# Shaping a minibinder against a Synergistales nucleotidyltransferase domain

The binder covered a surface formed by two helices and a short strand of the target, a polymerase beta nucleotidyltransferase domain-containing protein from Synergistales. Nonpolar side chains filled the middle of this surface, with polar and charged groups around them. All structures and binding outcomes here were computed, and no affinity was measured.

Target sequence: MPESRVQKLQTFFMGEENVRLAFLIGSFAAGTARPDSDVDVAVLFGRVPDYMDVLGLRDRLSVLMEREADLVVLNDAGPVIRMQVLKTGIRLRAEQGAYEKFFVRTVNEYDDLKQIRAPIEEAVLRKKIYA

Starting binder, 92 residues: MPIFIARGLKKGLSREEVEERLRELVREVTGSEELINAFALAYSPKGEDGSPRVVAQMFPEVQLKSELSAEELAERMKEFLKENFEEVREVN

Here is the predicted structure of the unmutated complex.
Amino acid sequence: MPESRVQKLQTFFMGEENVRLAFLIGSFAAGTARPDSDVDVAVLFGRVPDYMDVLGLRDRLSVLMEREADLVVLNDAGPVIRMQVLKTGIRLRAEQGAYEKFFVRTVNEYDDLKQIRAPIEEAVLRKKIYA
Amino acid sequence: MPIFIARGLKKGLSREEVEERLRELVREVTGSEELINAFALAYSPKGEDGSPRVVAQMFPEVQLKSELSAEELAERMKEFLKENFEEVREVN
Repeated sequence: MPESRVQKLQTFFMGEENVRLAFLIGSFAAGTARPDSDVDVAVLFGRVPDYMDVLGLRDRLSVLMEREADLVVLNDAGPVIRMQVLKTGIRLRAEQGAYEKFFVRTVNEYDDLKQIRAPIEEAVLRKKIYA
Repeated sequence: MPIFIARGLKKGLSREEVEERLRELVREVTGSEELINAFALAYSPKGEDGSPRVVAQMFPEVQLKSELSAEELAERMKEFLKENFEEVREVN
């Protein structure tokens, strides 16, 4: 039986020592990918990667999947992006304990951001509607 | 898959009991022993009001094996949390 794309990616990330978390995101995770769709992944690294390491990983993913790959570096991502990854991403790899830590930190930061910004966002939306 | 914040573990329940109950729910909705740990139920530091809180999610992978819709799974998770915690809200 041919290995599924998810299984192929899971196997790939097992060999990536500096990857603590990896998620399939975008159209492949949503099940809406076309034959020519890019493959989107989100990665949390253990050691902060330089841009050459990120480019190298992206290139290896592109070769593996025979399509363009895009990579979101979760180490640098804001809480809104991280929250979207948690809500919609399919886990490809999770080092023991890493998911739970990332999950709690992200939700707390996201929730704090929404509480601070909620009155401002509501005022802006009201202005738009009544303007 | 939605993420929930829950507060106030109901009297007489332990975290371990709630985790086992959630594991049973995942087994029920998937029919799978492969996904029985496909959730996060993580203790968070005390919230702004000083009460401890739990951040909870059933992982999106559960939908791949369940006949229930995403909305039905979310409702089952919400009902589960309400049975075990005093307060539950969805994080939007």

Each trial made one or more swaps in the current lead, the best design up to that point, and was compared with it.

## Trial 1: I3->W

The swap I3->W was predicted to be deleterious. Binder I3, in a loop, had packed against target M83, L86, F103 and V107, whereas the variant could not be placed with confidence. The large, rigid indole may have been too bulky for this hydrophobic patch.

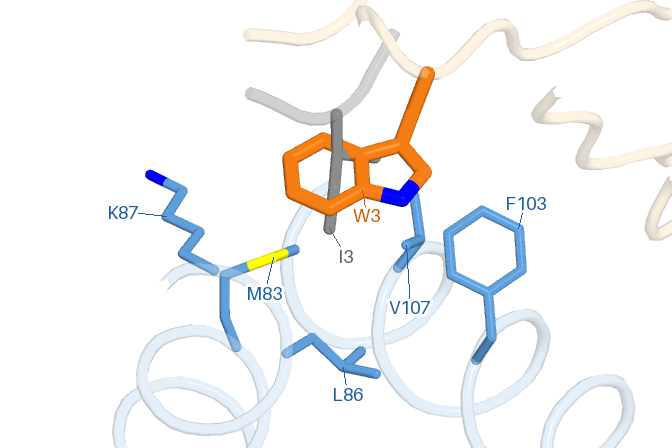
I3->W beside target M83, L86, F103 and V107, with the old side chain gray, the new one orange and target residues blue. Only one of the repeated predictions is pictured each time, with dashes for its possible hydrogen bonds; the discussion ignores those that don't recur across predictions.

## Trial 2: I5->Y/E48->L/Q57->V/P60->K

Together, I5->Y/E48->L/Q57->V/P60->K were predicted to destabilize the complex. Binder I5 had rested on target V107 and D111, while binder Q57 had hydrogen-bonded to target Y99 and the L86 backbone, which a valine side chain cannot do. Binder E48 and P60 had made little contact. No reliable pose emerged, and no single swap could be blamed.

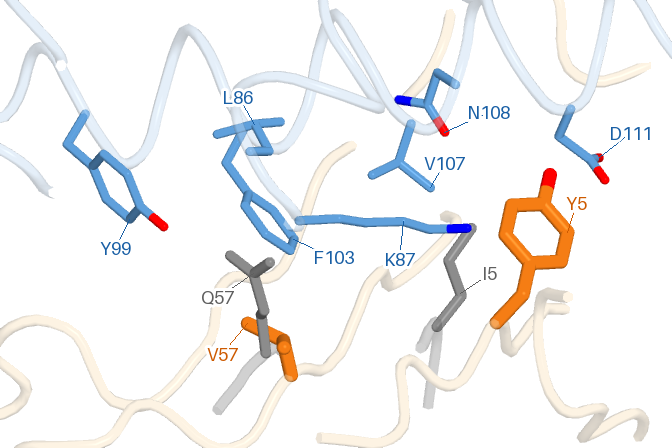
I5->Y and Q57->V with target L86, Y99, F103, V107 and D111.

## Trial 3: R89->N/V91->I

The pair R89->N/V91->I was predicted to be deleterious. Binder R89, on a strand, had formed a salt bridge with target D111, and binder V91 had packed on target M83 and Y110. The variant's placement was uncertain. Either the lost charge or the added bulk could have been responsible.

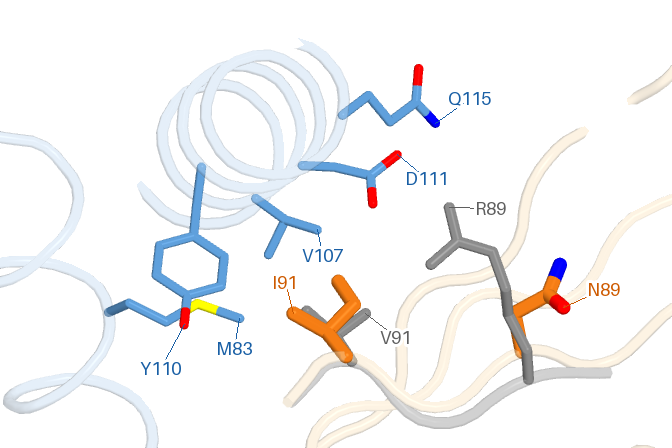
R89->N/V91->I laid onto the earlier pose, near target M83, Y110 and D111.

## Trial 4: P60->A

P60->A was predicted to destabilize the complex. Binder P60, in the third helix, had only grazed target L86, K87 and G89, so contacts did not explain why the pose became unreliable. Proline's constrained backbone may have helped position the neighboring residues.

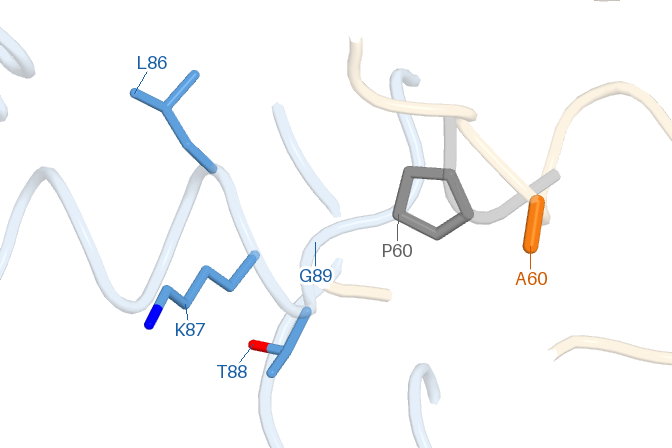
P60->A laid onto the earlier pose, beside target L86, K87, T88 and G89.

## Trial 5: E61->S

A deleterious effect was predicted for E61->S. From the third helix, binder E61 had packed on target I90 and R91, forming a salt bridge with R91 and a hydrogen bond to its backbone. Serine, short and uncharged, gave no dependable pose, suggesting that glutamate's reach and charge suited this strand.

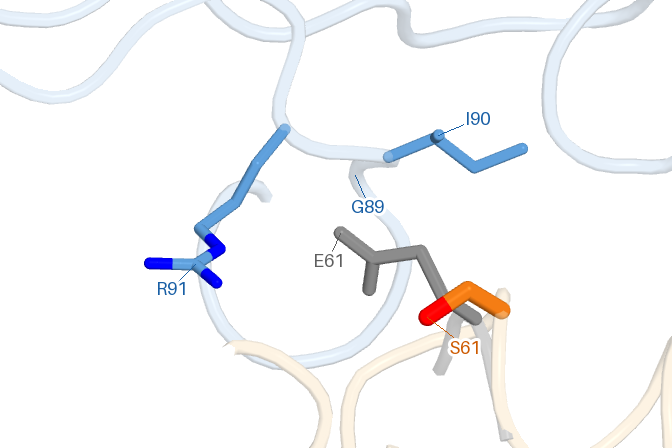
E61->S laid onto the earlier pose, facing target G89, I90 and R91.

## Trial 6: S44->Y/N92->F

The combination S44->Y/N92->F was predicted to destabilize the complex. Binder S44 had hydrogen-bonded to target N108, and the backbone of binder N92 to target Y110. With aromatic rings at both loop positions, the binding mode was unresolved. Either ring may have disturbed these polar contacts.

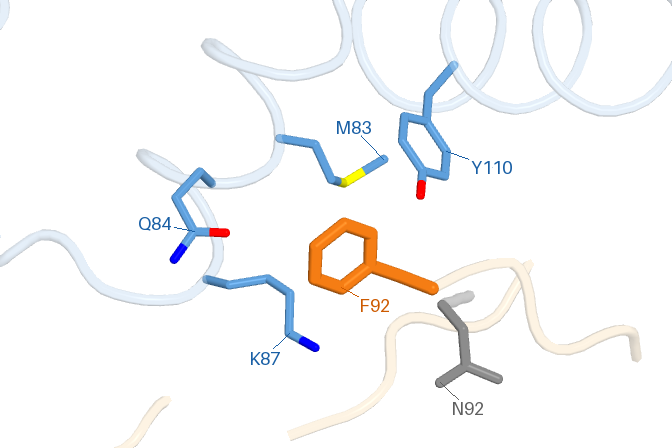
N92->F near target M83, Q84, K87 and Y110.

## Trial 7: I3->R/I5->K/P45->T/E61->F

The four swaps I3->R/I5->K/P45->T/E61->F were predicted to be deleterious. They put charges on binder positions 3 and 5, which had packed against target V107, and removed the acid paired with target R91. Binder P45 had lacked a steady contact. The model found no confident arrangement, perhaps because charged groups are costly to bury, though the effects could not be separated.

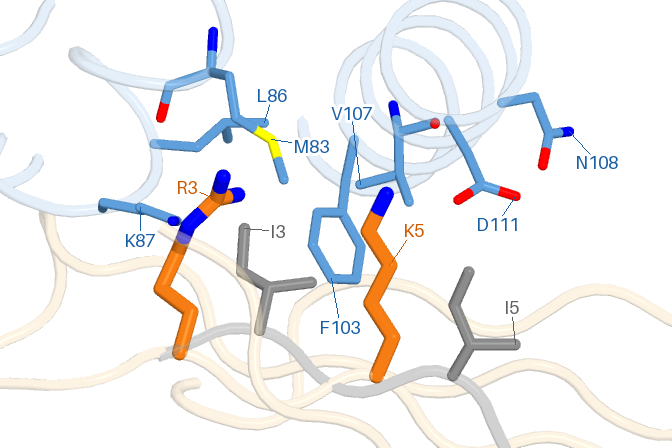
I3->R and I5->K laid onto the earlier pose, near target M83, F103, V107 and D111.

## Trial 8: I3->W/L64->Y

I3->W/L64->Y was predicted to destabilize the complex. Binder L64, in the third helix, had not touched the target consistently, and tyrosine there did not rescue the tryptophan over the target's hydrophobic patch. As with I3->W alone, the pose was uncertain.

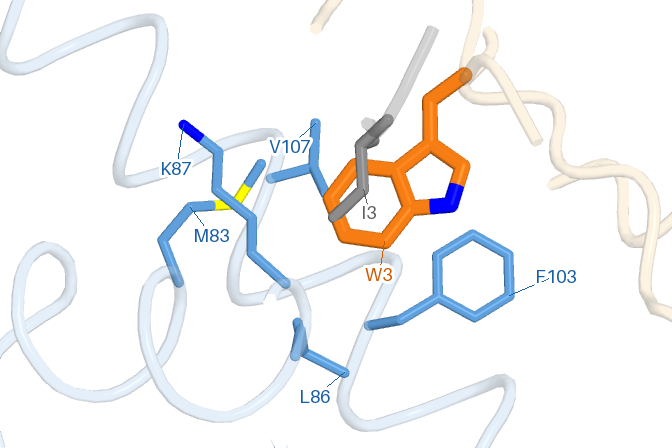
I3->W among target M83, L86, K87, F103 and V107.

## Trial 9: I3->E/E61->R

Combining I3->E/E61->R was predicted to be deleterious. One swap brought an acid to the nonpolar patch around target F103, and the other put a positive charge where the binder had paired with target R91. Either mismatch could account for the lack of a trustworthy pose.

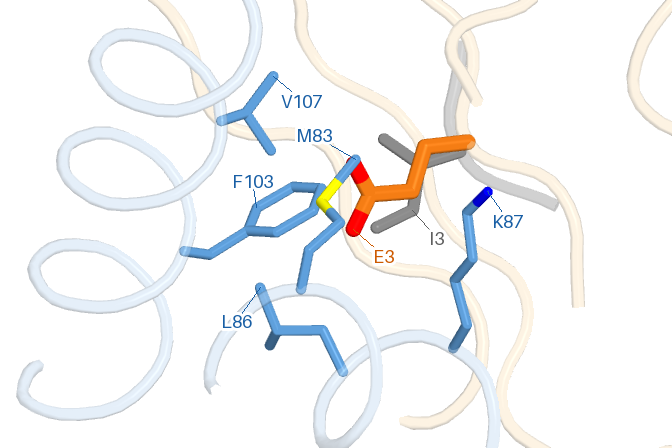
I3->E laid onto the earlier pose, beside target M83, L86, F103 and V107.

## Trial 10: I3->V

The swap I3->V was predicted to be beneficial, and the variant became the current lead. Binder V3 kept the packing on target M83, F103 and V107 but lost that on L86. A compact, branched side chain seemed to suit the patch, although the reduced contact did not explain the gain.

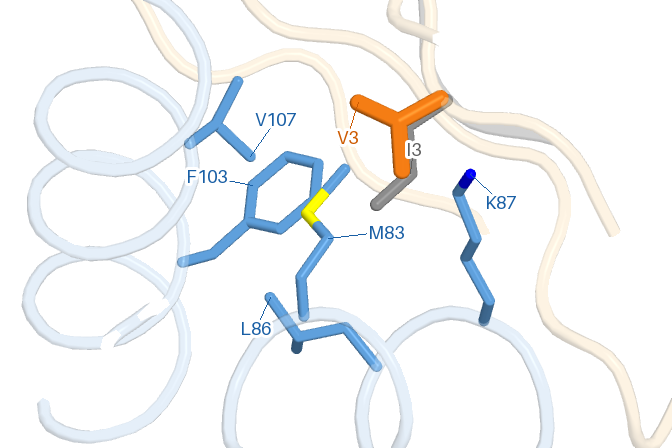
I3->V against target M83, L86, F103 and V107.

## Trial 11: M1->W/S44->G/V55->I/A56->G

A strongly deleterious effect was predicted for M1->W/S44->G/V55->I/A56->G. Binder M1 had shared a backbone hydrogen bond with target K87, and binder V55 had packed on target F103 and V107. Binder S44 and A56 only brushed the target in this lead. The variant had no reliable placement. Glycine might have loosened the strand carrying positions 55 and 56, but no swap was isolated.

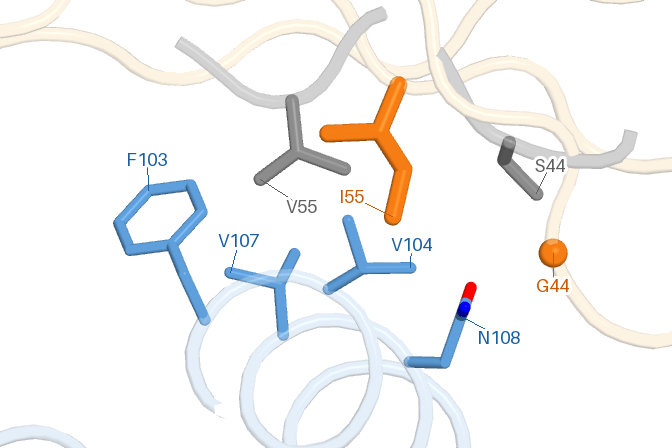
V55->I and S44->G near target F103, V104, V107 and N108.

## Trial 12: V91->I

On its own, V91->I was predicted to destabilize the complex greatly. Binder V91 had sat against target M83 and Y110, and adding just one carbon left the pose in doubt. This suggested a tight fit, consistent with trial 3.

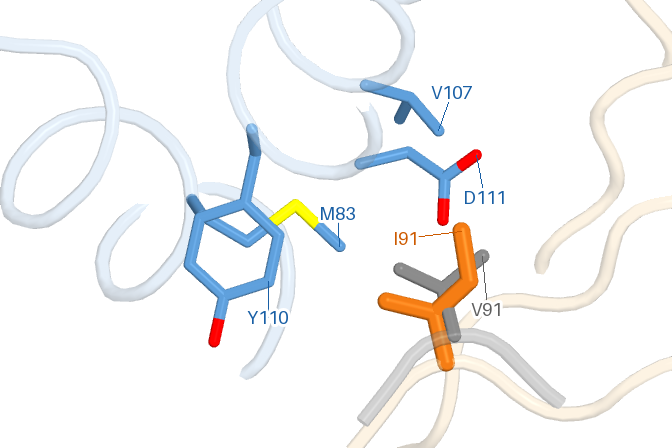
V91->I laid onto the earlier pose, near target M83, V107, Y110 and D111.

## Trial 13: V3->I/A42->L/R53->K/V55->L

The set V3->I/A42->L/R53->K/V55->L was predicted to stabilize the complex substantially, and all four swaps were carried forward. The restored binder I3 added packing on target L86 and K87. Binder L42, in a loop, reached target E100 and V104 as well as F103, which alanine had already touched. On the second strand, binder L55 added target V104 to F103 and V107.

Binder K53 kept the hydrogen bond to target N108 but lost the salt bridge to D111. Binder I5 also lost its packing on target V107, and binder Q57 its bond to target Y99. Broader nonpolar coverage of the helix plausibly outweighed these losses, though the credit belonged to the whole set.

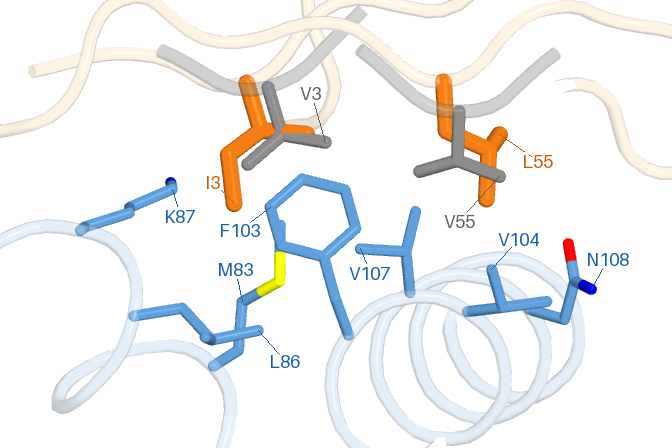
V3->I and V55->L against target M83, L86, F103, V104 and V107.

## Trial 14: I36->A/F59->T

I36->A/F59->T was predicted to be beneficial and gave the next current lead. Binder position 36, in the second helix, had no steady target contact before or after. Binder F59 had packed on target R91 and Y99, which threonine scarcely reached. Binder A40 and L42 lost packing on target F103 and V104, respectively, and binder V91 lost a backbone bond to target K87. These losses offered no explanation for the gain.

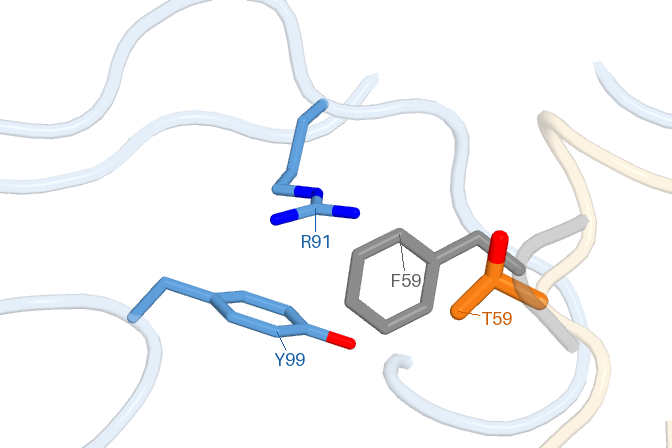
F59->T beside target R91 and Y99.

## Trial 15: L55->Y

The swap L55->Y was predicted to be neutral and was not kept. Binder Y55 preserved the packing on target F103, V104 and V107 and added a hydrogen bond to N108. However, binder K53 lost its own bond to target N108, and binder I5 its packing on target D111. Gains and losses apparently offset each other.

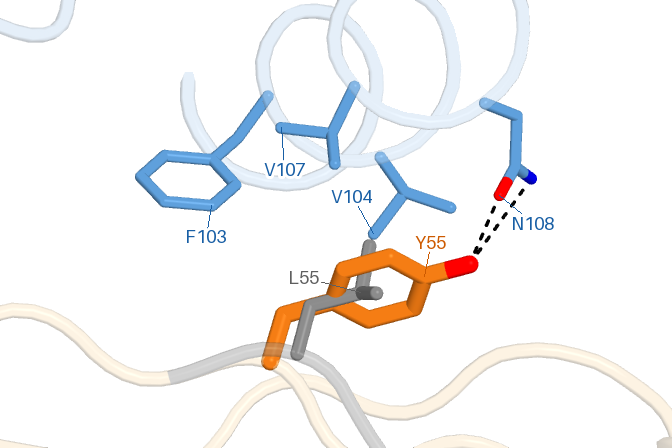
L55->Y with target F103, V104, V107 and N108.

## Trial 16: Q57->I

Q57->I was predicted to be strongly deleterious. Isoleucine in this binder loop still packed on target F103 but could not make glutamine's hydrogen bond to the target L86 backbone. Binder I3 gained packing on target K87, which did not compensate. The polar bond probably anchored the loop, in keeping with the valine variant of trial 2.

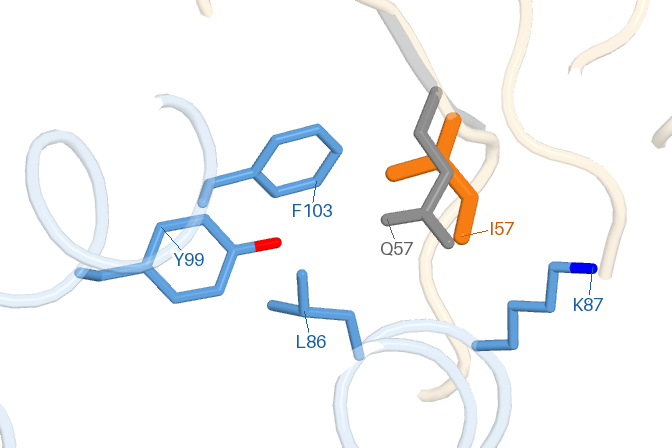
Q57->I near target L86, K87, Y99 and F103.

## Trial 17: N92->Q

A neutral effect was predicted for N92->Q, and the current lead stayed unchanged. The binder's terminal residue hydrogen-bonded to target Y110 through its backbone in both designs, which probably made the longer amide side chain unimportant.

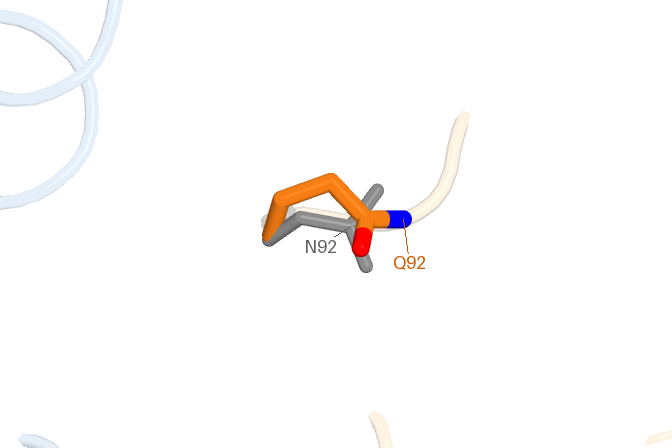
N92->Q, with no target residue close enough to be drawn.

## The final design

The best design came from trial 14 and differed from the start by I36->A/A42->L/R53->K/V55->L/F59->T. It was predicted to bind far better than the starting binder, with a confidently modelled interface.

Final sequence: MPIFIARGLKKGLSREEVEERLRELVREVTGSEELANAFALLYSPKGEDGSPKVLAQMTPEVQLKSELSAEELAERMKEFLKENFEEVREVN

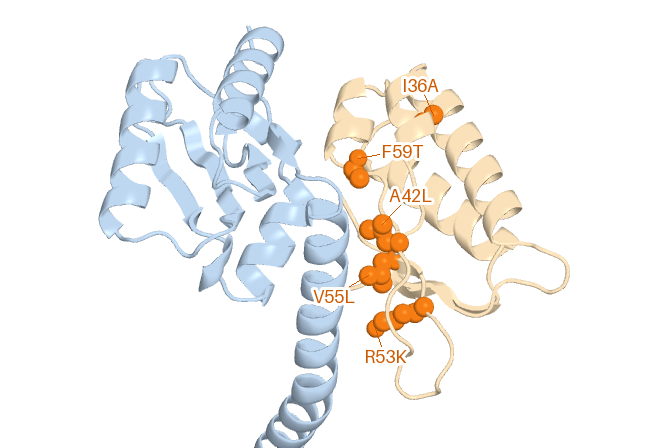
The final complex, with the target pale blue, the binder pale orange and side chains that differ from the start as orange spheres.

## What this target wants from a binder

The predictions favored aliphatic side chains over target M83, L86, F103, V104 and V107. That meant isoleucine or valine at binder position 3, and leucines at 42 and 55, which arrived together with other swaps. Tyrosine was tolerated at 55. Against target M83 and Y110, binder position 91 favored valine over isoleucine.

Around this core, the predictions favored binder Q57 bonding to the target L86 backbone and binder E61 pairing with target R91. The best design also linked binder K53 to target N108 and binder R89 to target D111, though neither was tested alone. Both binder termini made backbone hydrogen bonds, to target K87 and Y110.

The predictions argued against tryptophan at binder position 3, replacing P60 with alanine, shortening E61 to serine and making Q57 nonpolar. Charges at position 3 also fared poorly, but were tried only in combination.